The target is an ABM domain-containing protein from Alphaproteobacteria.

Target sequence: MYARIAEFQSTSKVNCDMIIAFFQNVMIPRNIKNGQLSCEVYRVSETTGFVISSFKNKADATKVMKIMADELNEVKGNTKIKLIEGERIFRIDQ

Starting nanobody (VHH), numbered sequentially along the chain: QVQLQESGGGLVQAGGSLRLSCAASGRTSSIGAYGWFRQAPGKEREFVAAIDRRGSFINYADSVKGRFTISRDNAKNTVYLQMNSLKPEDTAVYYCAALGVNRDDDIYSYWGQGTQVTVSS

The two are predicted to dock like this:
Amino acid sequence: MYARIAEFQSTSKVNCDMIIAFFQNVMIPRNIKNGQLSCEVYRVSETTGFVISSFKNKADATKVMKIMADELNEVKGNTKIKLIEGERIFRIDQ
Amino acid sequence: QVQLQESGGGLVQAGGSLRLSCAASGRTSSIGAYGWFRQAPGKEREFVAAIDRRGSFINYADSVKGRFTISRDNAKNTVYLQMNSLKPEDTAVYYCAALGVNRDDDIYSYWGQGTQVTVSS
Repeated sequence: MYARIAEFQSTSKVNCDMIIAFFQNVMIPRNIKNGQLSCEVYRVSETTGFVISSFKNKADATKVMKIMADELNEVKGNTKIKLIEGERIFRIDQ
Repeated sequence: QVQLQESGGGLVQAGGSLRLSCAASGRTSSIGAYGWFRQAPGKEREFVAAIDRRGSFINYADSVKGRFTISRDNAKNTVYLQMNSLKPEDTAVYYCAALGVNRDDDIYSYWGQGTQVTVSS
């Protein structure tokens, strides 16, 4: 089991709402169809949030990342993303 | 570096149809998805429909499923919203939107200026 956490910070509430809507309605459902196991979106503020994605393994996480990144881009975006990812080493449920 | 220009809005009677167009220009190769949002007076902007750059994944808000169709013409860099069986509740400013994600983990997001759709009863 492998996880990726993406923190994002947008420049305005309306841009943040747009990004979340595109993720919920396009990117996340497509990623699930392409081997992502689960996805959760969390709103922290009007302009910030994070996404927790889970995968069977690192290879599947890499495949989904390539689907998200279609081409080289020379222009800095208006929403910053910070990524961390790793293997699950412990799990307990209620 | 991406500009979006909507057209095709106007006044239509309930039950009627309109086709909105969104012409994309500039560095459109960086765009991974296009969509339509709308904002009715006194309400927040809400999602309507989206399509990925390949046209292989499409989704709609529940309120428009079965009535609206999003499509894309890659040769013209144009996204369409075919709106059928229009209701007074569909009255809003409709915005084209675009999103891209680059290899440096940035997001590019763009709005058009909007086009008014008014559905009379």

All structures and binding outcomes here are predictions, with no measured affinities behind them.

What does I107K do to the starting design? In CDR3, I107 packs against target I19, F23, T79 and I81 and pairs its backbone with N78 and T79.

Result: The substitution is predicted to be severely damaging, and no reliable pose emerges. Burying a charge among these largely nonpolar residues is probably too costly. The starting design remains the working design.

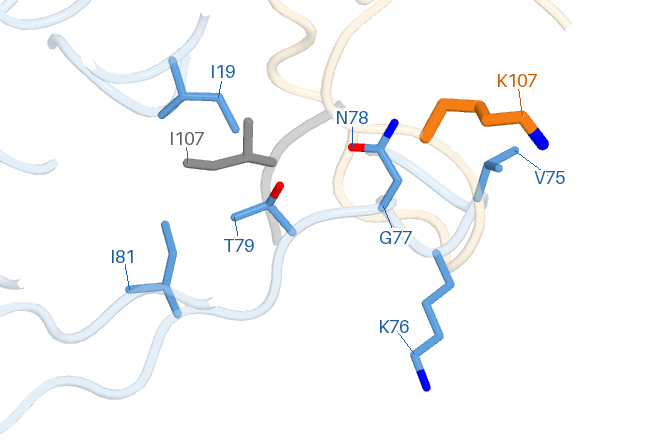
I107K overlaid on the starting pose near target I19, T79 and I81, with the old side chain gray, the new one orange and target residues blue. Only one of the repeated predictions is pictured each time, with dashes for its possible hydrogen bonds; the discussion ignores those that don't recur across predictions.

How do Y108K and S109N fare together? In CDR3, Y108 lies against target N73 and V75 to G77, while S109 touches M18 and hydrogen-bonds to N78.

Result: This design ranks higher and becomes the working design. K108 retains only target G77, but N109 adds packing and a backbone hydrogen bond at target N15. That added reach may outweigh the losses, though neither substitution is tested alone.

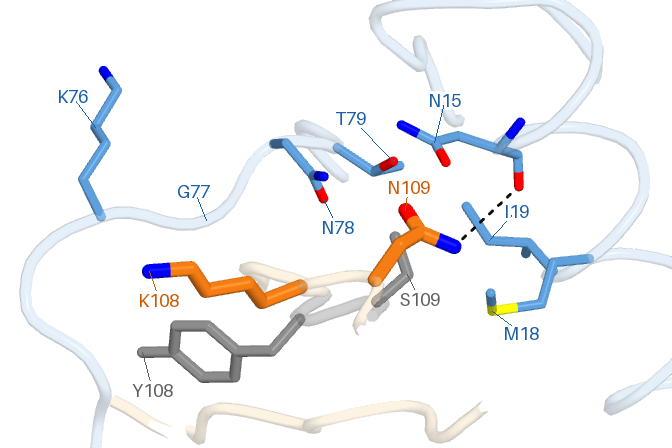
Y108K and S109N beside target N15, M18, G77 and N78.

What follows from D106S with I107N? In CDR3, D106 hydrogen-bonds to the backbone of target G77, and I107 fills the patch around target I19 and I81.

Result: The pair is expected to hurt badly and is dropped. The model cannot place the binder with confidence. As with lysine, a polar residue at 107 is the likely cause, although D106S may contribute.

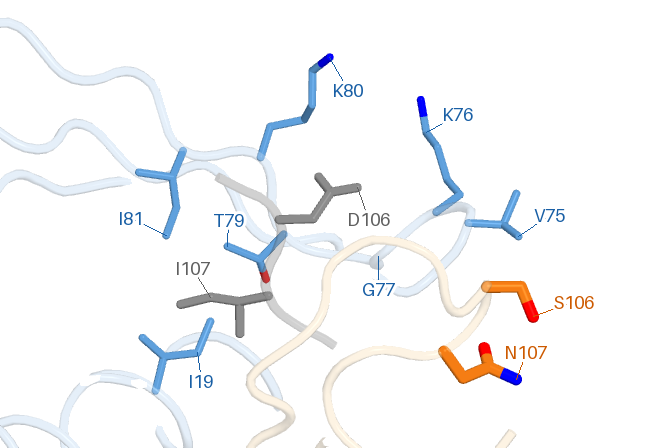
D106S and I107N overlaid on the working design's pose near target I19, G77 and I81.

What about G35I with N109Q? G35 in CDR1 only grazes target F22, while N109 contacts target N15, M18 and N78.

Result: The design ranks far lower and is set aside. Q109 keeps those contacts and adds a hydrogen bond to target T79. I35 reaches target F22, but the binder's F37, A50 and A97 all lose it, suggesting that the new bulk displaces the ring.

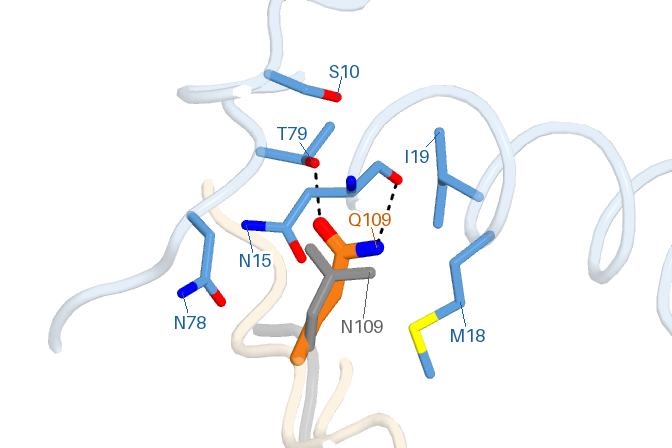
N109Q among target N15, M18, N78 and T79.

How does the binder respond to R27K and D105R? R27 in CDR1 brushes target L72 and E74, and D105 in CDR3 rests on target I81 and L83.

Result: Both are predicted to be tolerated, with no real gain, so the working design stands. K27 remains peripheral, and R105 trades target I81 for M65. The charge at 105 seems to matter little.

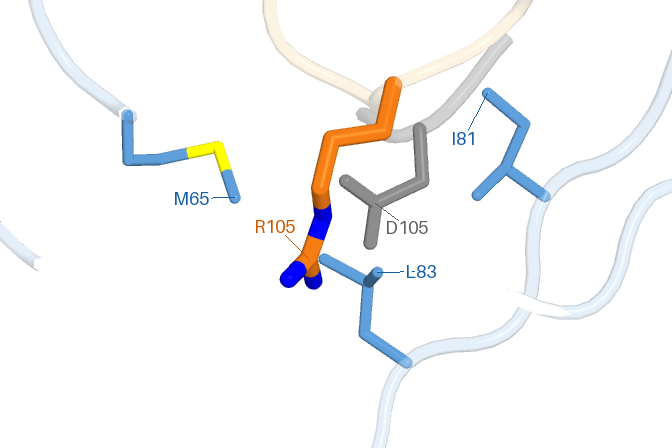
D105R near target M65, I81 and L83.

What is the effect of S30D and Y34F in CDR1? S30 hydrogen-bonds to target E74, and Y34 hardly meets target F22.

Result: They are expected to hurt and are not kept. D30 shifts to target N73 and V75, while F34 stays marginal. An acid may be unwelcome near target E71 and E74, though losing the tyrosine hydroxyl could also matter.

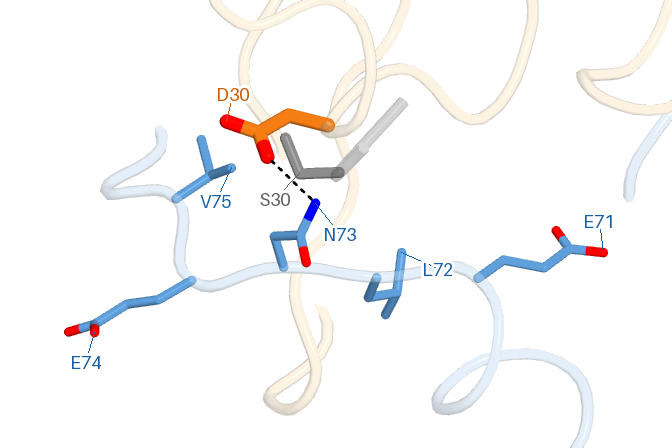
S30D beside the target loop from E71 to V75.

Where do V101I and D105L lead? In CDR3, V101 touches target A69, and D105 sits against target I81 and L83.

Result: The pair is predicted to be advantageous and joins the working design. I101 reaches target F23 and M68 and pairs its backbone with D70. L105 keeps its packing and forms a backbone bond with target I81. A better match to this hydrophobic surface plausibly explains the joint gain.

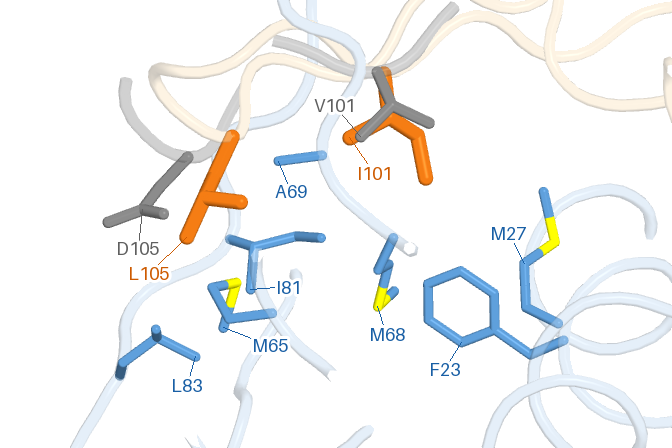
V101I and D105L with target F23, M68, I81 and L83.

What comes of Y34L and D106G? Y34 skims target F22, and D106 now only brushes target G77, T79 and K80.

Result: The design ranks lower and is discarded. Both new residues remain marginal, and the binder's L99 loses target I19. The contacts offer little explanation, though glycine may loosen CDR3.

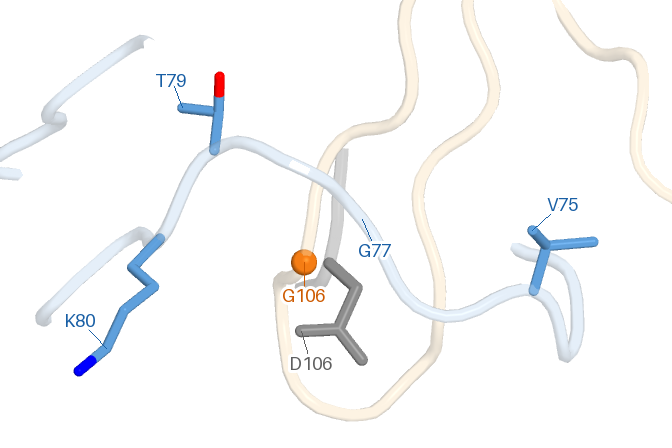
D106G near target G77, T79 and K80.

How do G35M and N102Q compare with the working design? G35 has little contact with target F22, and N102 in CDR3 hydrogen-bonds to the backbone of target V75.

Result: The pair is predicted to be very damaging and is not retained. M35 touches target M18, A21 and F22, but the binder's F37 again loses F22. Q102 gives up the hydrogen bond and rests on target N73. Either change could be responsible.

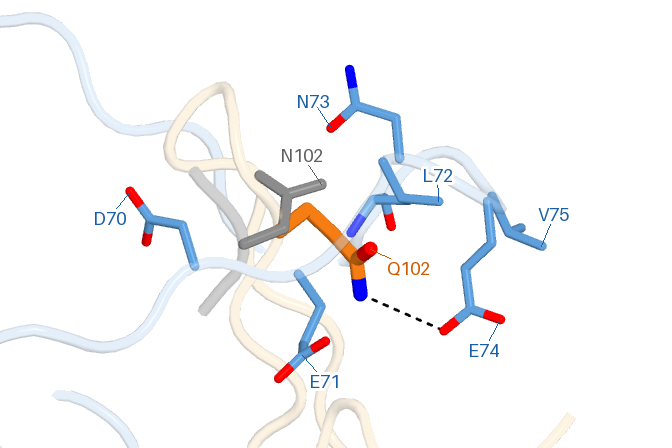
N102Q beside target N73, E74 and V75.

What does N109Y do alone? N109 packs against target N15 and M18 and hydrogen-bonds to the N15 backbone.

Result: It is expected to help and is carried forward. Y109 loses that bond but spans target N15, M18, I19 and N78, with a backbone hydrogen bond to N78. The ring probably fills the space between the target's helix and strand more fully.

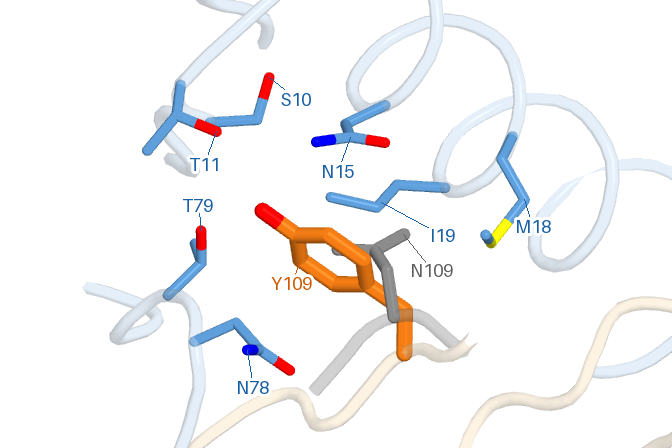
N109Y among target N15, M18, I19 and N78.

What happens with G35V and L99I? G35 borders target F22, while L99 in CDR3 packs against target I19, F22 and M27.

Result: This design ranks much lower and is dropped. V35 makes no lasting contact, and I99 trades target M27 for M18. The binder's F37, A50 and A97 lose target F22. All three larger residues at 35 thus accompany a disturbed F22 site, although each comes with a second substitution.

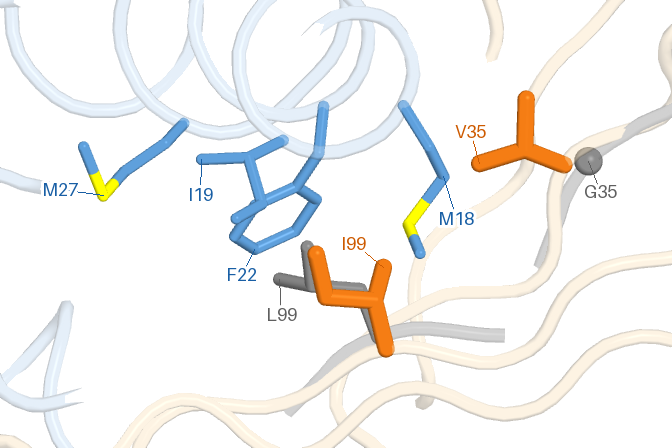
G35V and L99I near target M18, I19, F22 and M27.

How does I107F fare? I107 contacts target I19, T79 and I81 and pairs its backbone with N78 and T79.

Result: The substitution is expected to hurt greatly and is not kept. No dependable pose is found. Hydrophobicity alone appears insufficient here, and isoleucine's branched shape may better suit the strand-like pairing.

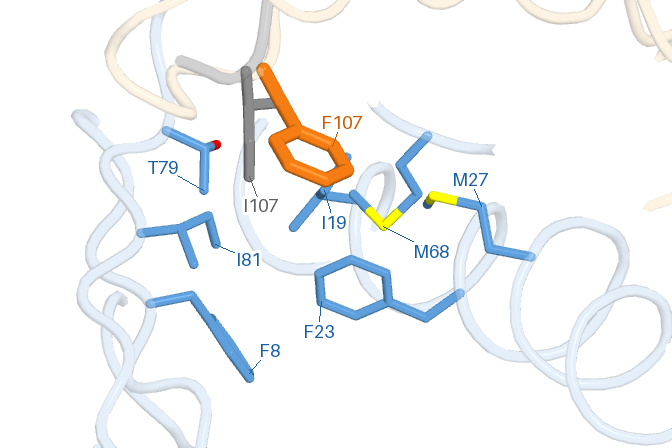
I107F with target I19, F23, T79 and I81.

What is the effect of F57I with D106W? F57 in CDR2 lies on target P29, R30 and K33, and D106 touches target K76 and G77.

Result: The design ranks higher and becomes the working design. I57 adds target V26, while W106 covers the target from V75 to K80. The broad ring may steady CDR3, whose neighboring residues also gain contacts, but its share of the benefit is not isolated.

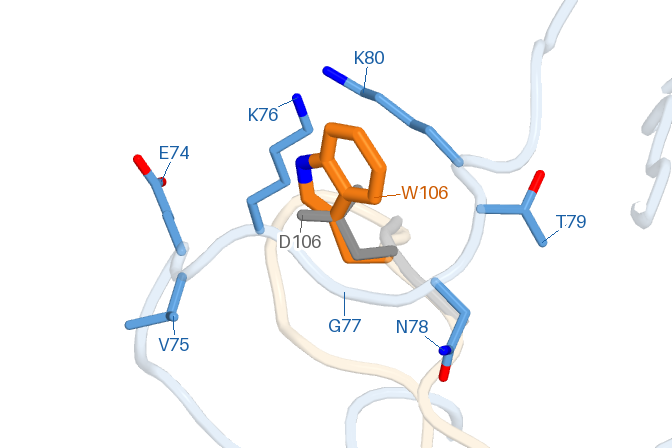
D106W along target V75 to K80.

What about W106Y together with I107F? W106 spans target V75 to K80, and I107 sits against target I19, T79 and I81.

Result: The pair is predicted to be damaging and is left out. Y106 reaches only target G77, T79 and K80. F107 keeps the isoleucine's contacts, so the ring can be accommodated, but the binder's R53 and I101 lose hydrogen bonds to target D70. Reduced coverage and a shifted loop may both contribute.

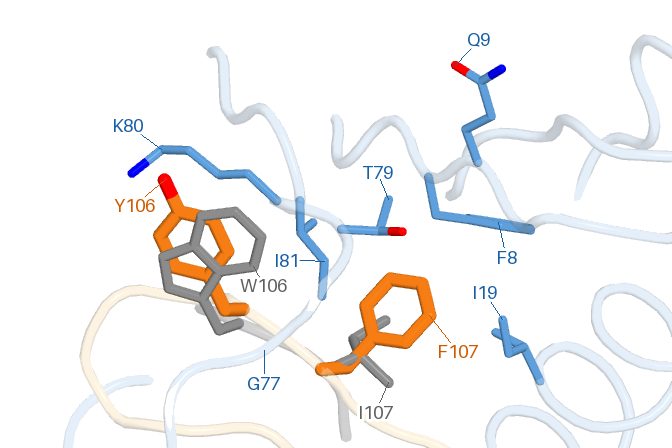
W106Y and I107F near target I19, G77, T79, K80 and I81.

How do A50F and G100D fare? A50 in CDR2 packs against target F22, and G100 in CDR3 just brushes target D70.

Result: They rank lower, leaving the working design unchanged. F50 touches target A21, F22, N25 and V26, but the binder's F37 and A97 lose F22. D100 finds no stable partner. Crowding at target F22 and repulsion from D70 are both plausible.

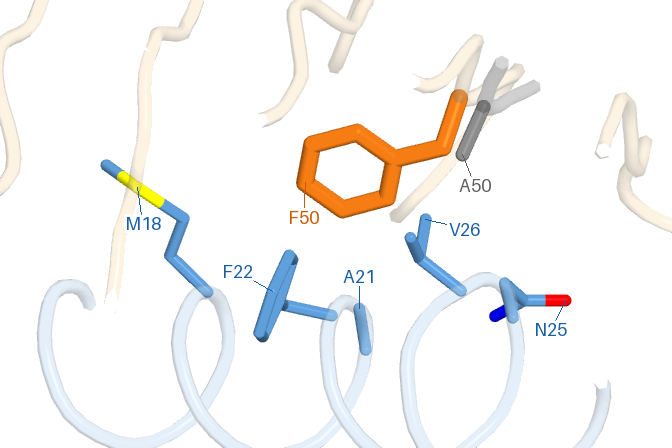
A50F against target A21, F22, N25 and V26.

What follows from I101D and L105Y? I101 hydrogen-bonds to target D70 and touches I81, while L105 pairs its backbone with target I81 and touches L83.

Result: The pair is expected to hurt severely and is discarded. D101 forms a salt bridge with target R30 instead, and Y105 has no persistent contact. One salt bridge probably cannot replace the packing and backbone bonds at both positions.

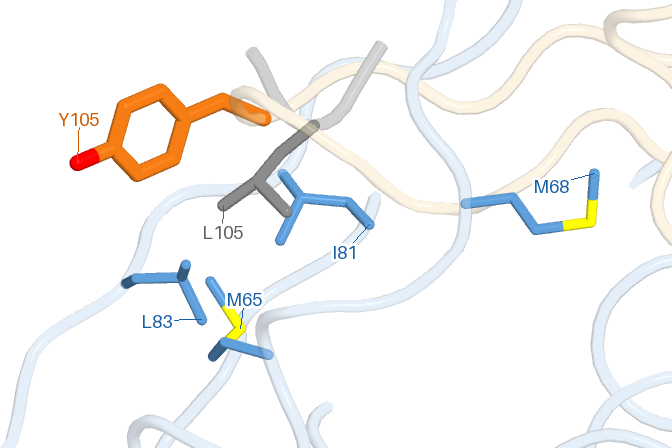
L105Y near target M65, I81 and L83.

What does L99E do? L99 nestles among target I19, F22 and M27.

Result: It ranks far lower and is not adopted. E99 retains only target F22. A carboxylate among nonpolar side chains probably sheds its water without gaining a compensating partner.

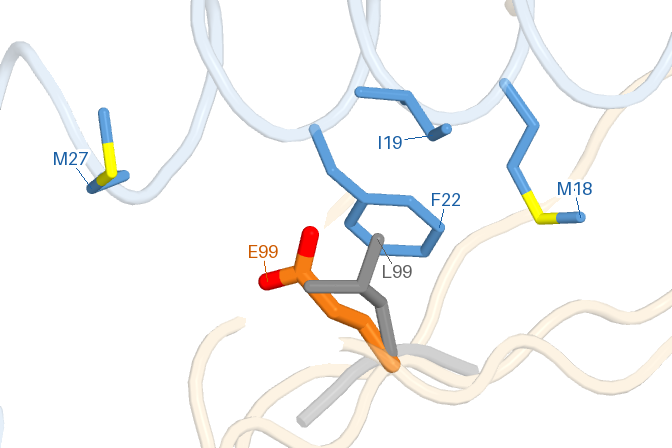
L99E among target I19, F22 and M27.

What comes of G32I with I107F? G32 in CDR1 lies at the edge of target R30 and D70, and I107 packs against target I19, T79 and I81.

Result: The combination is predicted to be highly damaging and is dropped. I32 reaches target M27, and F107 adds target F23 and M27. However, the binder's L99 loses target I19, and R53 and I101 lose bonds to target D70. The extra bulk seems to displace useful contacts.

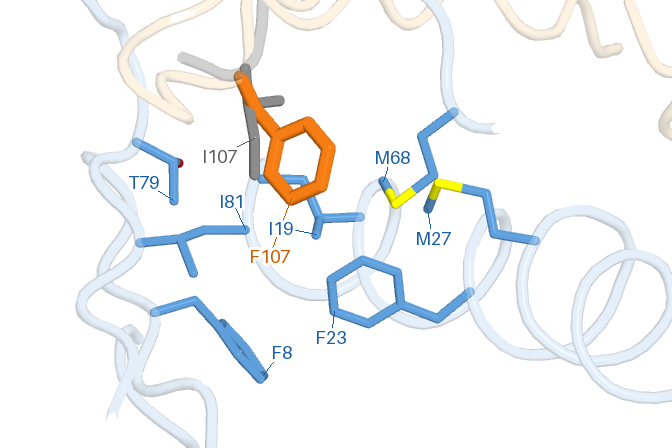
I107F with target I19, F23, M27 and I81.

How does the binder respond to S56T and K108I? S56 in CDR2 grazes target K33, while K108 touches target G77 and forms a salt bridge with E71.

Result: The pair is predicted to be tolerated, ranking about level, and the working design stands. T56 stays peripheral, and I108 keeps only target G77, suggesting that the salt bridge is dispensable.

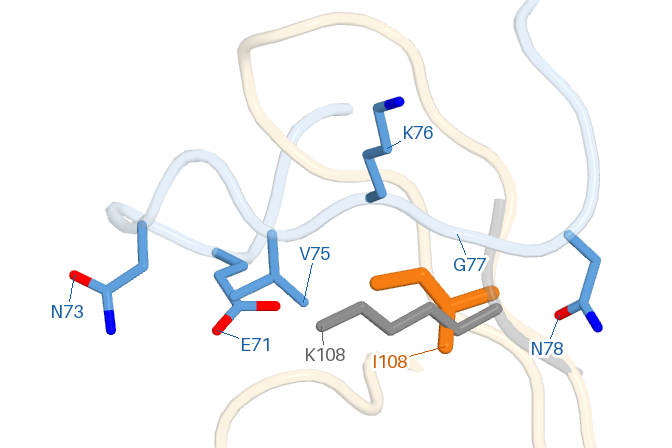
K108I near target E71 and G77.

The best design overall carries F57I, V101I, D105L, D106W, Y108K and S109Y. It ranks far higher than the start, and its interface is modelled with confidence.

Final sequence: QVQLQESGGGLVQAGGSLRLSCAASGRTSSIGAYGWFRQAPGKEREFVAAIDRRGSIINYADSVKGRFTISRDNAKNTVYLQMNSLKPEDTAVYYCAALGINRDLWIKYYWGQGTQVTVSS

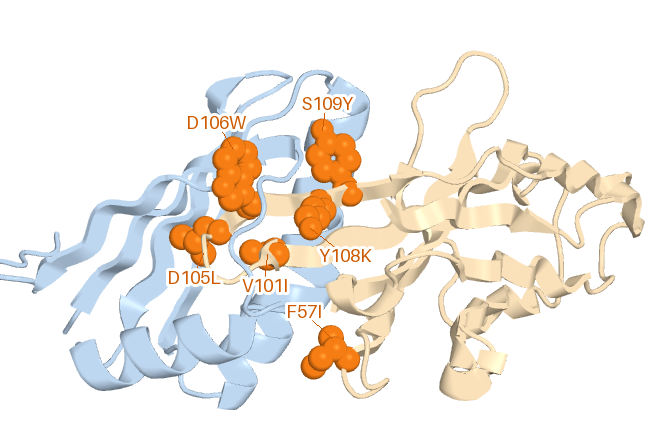
The final complex, with the target pale blue, the binder pale orange and the side chains that differ from the start as orange spheres.

For this target, the predictions favor an aliphatic core in the binder's CDR3: leucine at 99 against target I19, F22 and M27, and isoleucine at 107 against target I19, T79 and I81. I101 and L105, favored as a pair, add packing and backbone bonds with target D70 and I81. Large rings suit the flanks, with tyrosine at 109 beside target M18 and tryptophan at 106, introduced with I57, along target V75 to K80. Binder positions 27, 56 and 108 appear permissive.

The predictions also favor leaving room for target F22, with the binder's G35 and A50 kept small so that F37 and A97 can reach it. They argue against charge at 99 or 107, phenylalanine at 107 and, less certainly, asparagine at 107 or acids at 30, 100 and 101. Added bulk is favored where it extends the interface without displacing the contacts already there.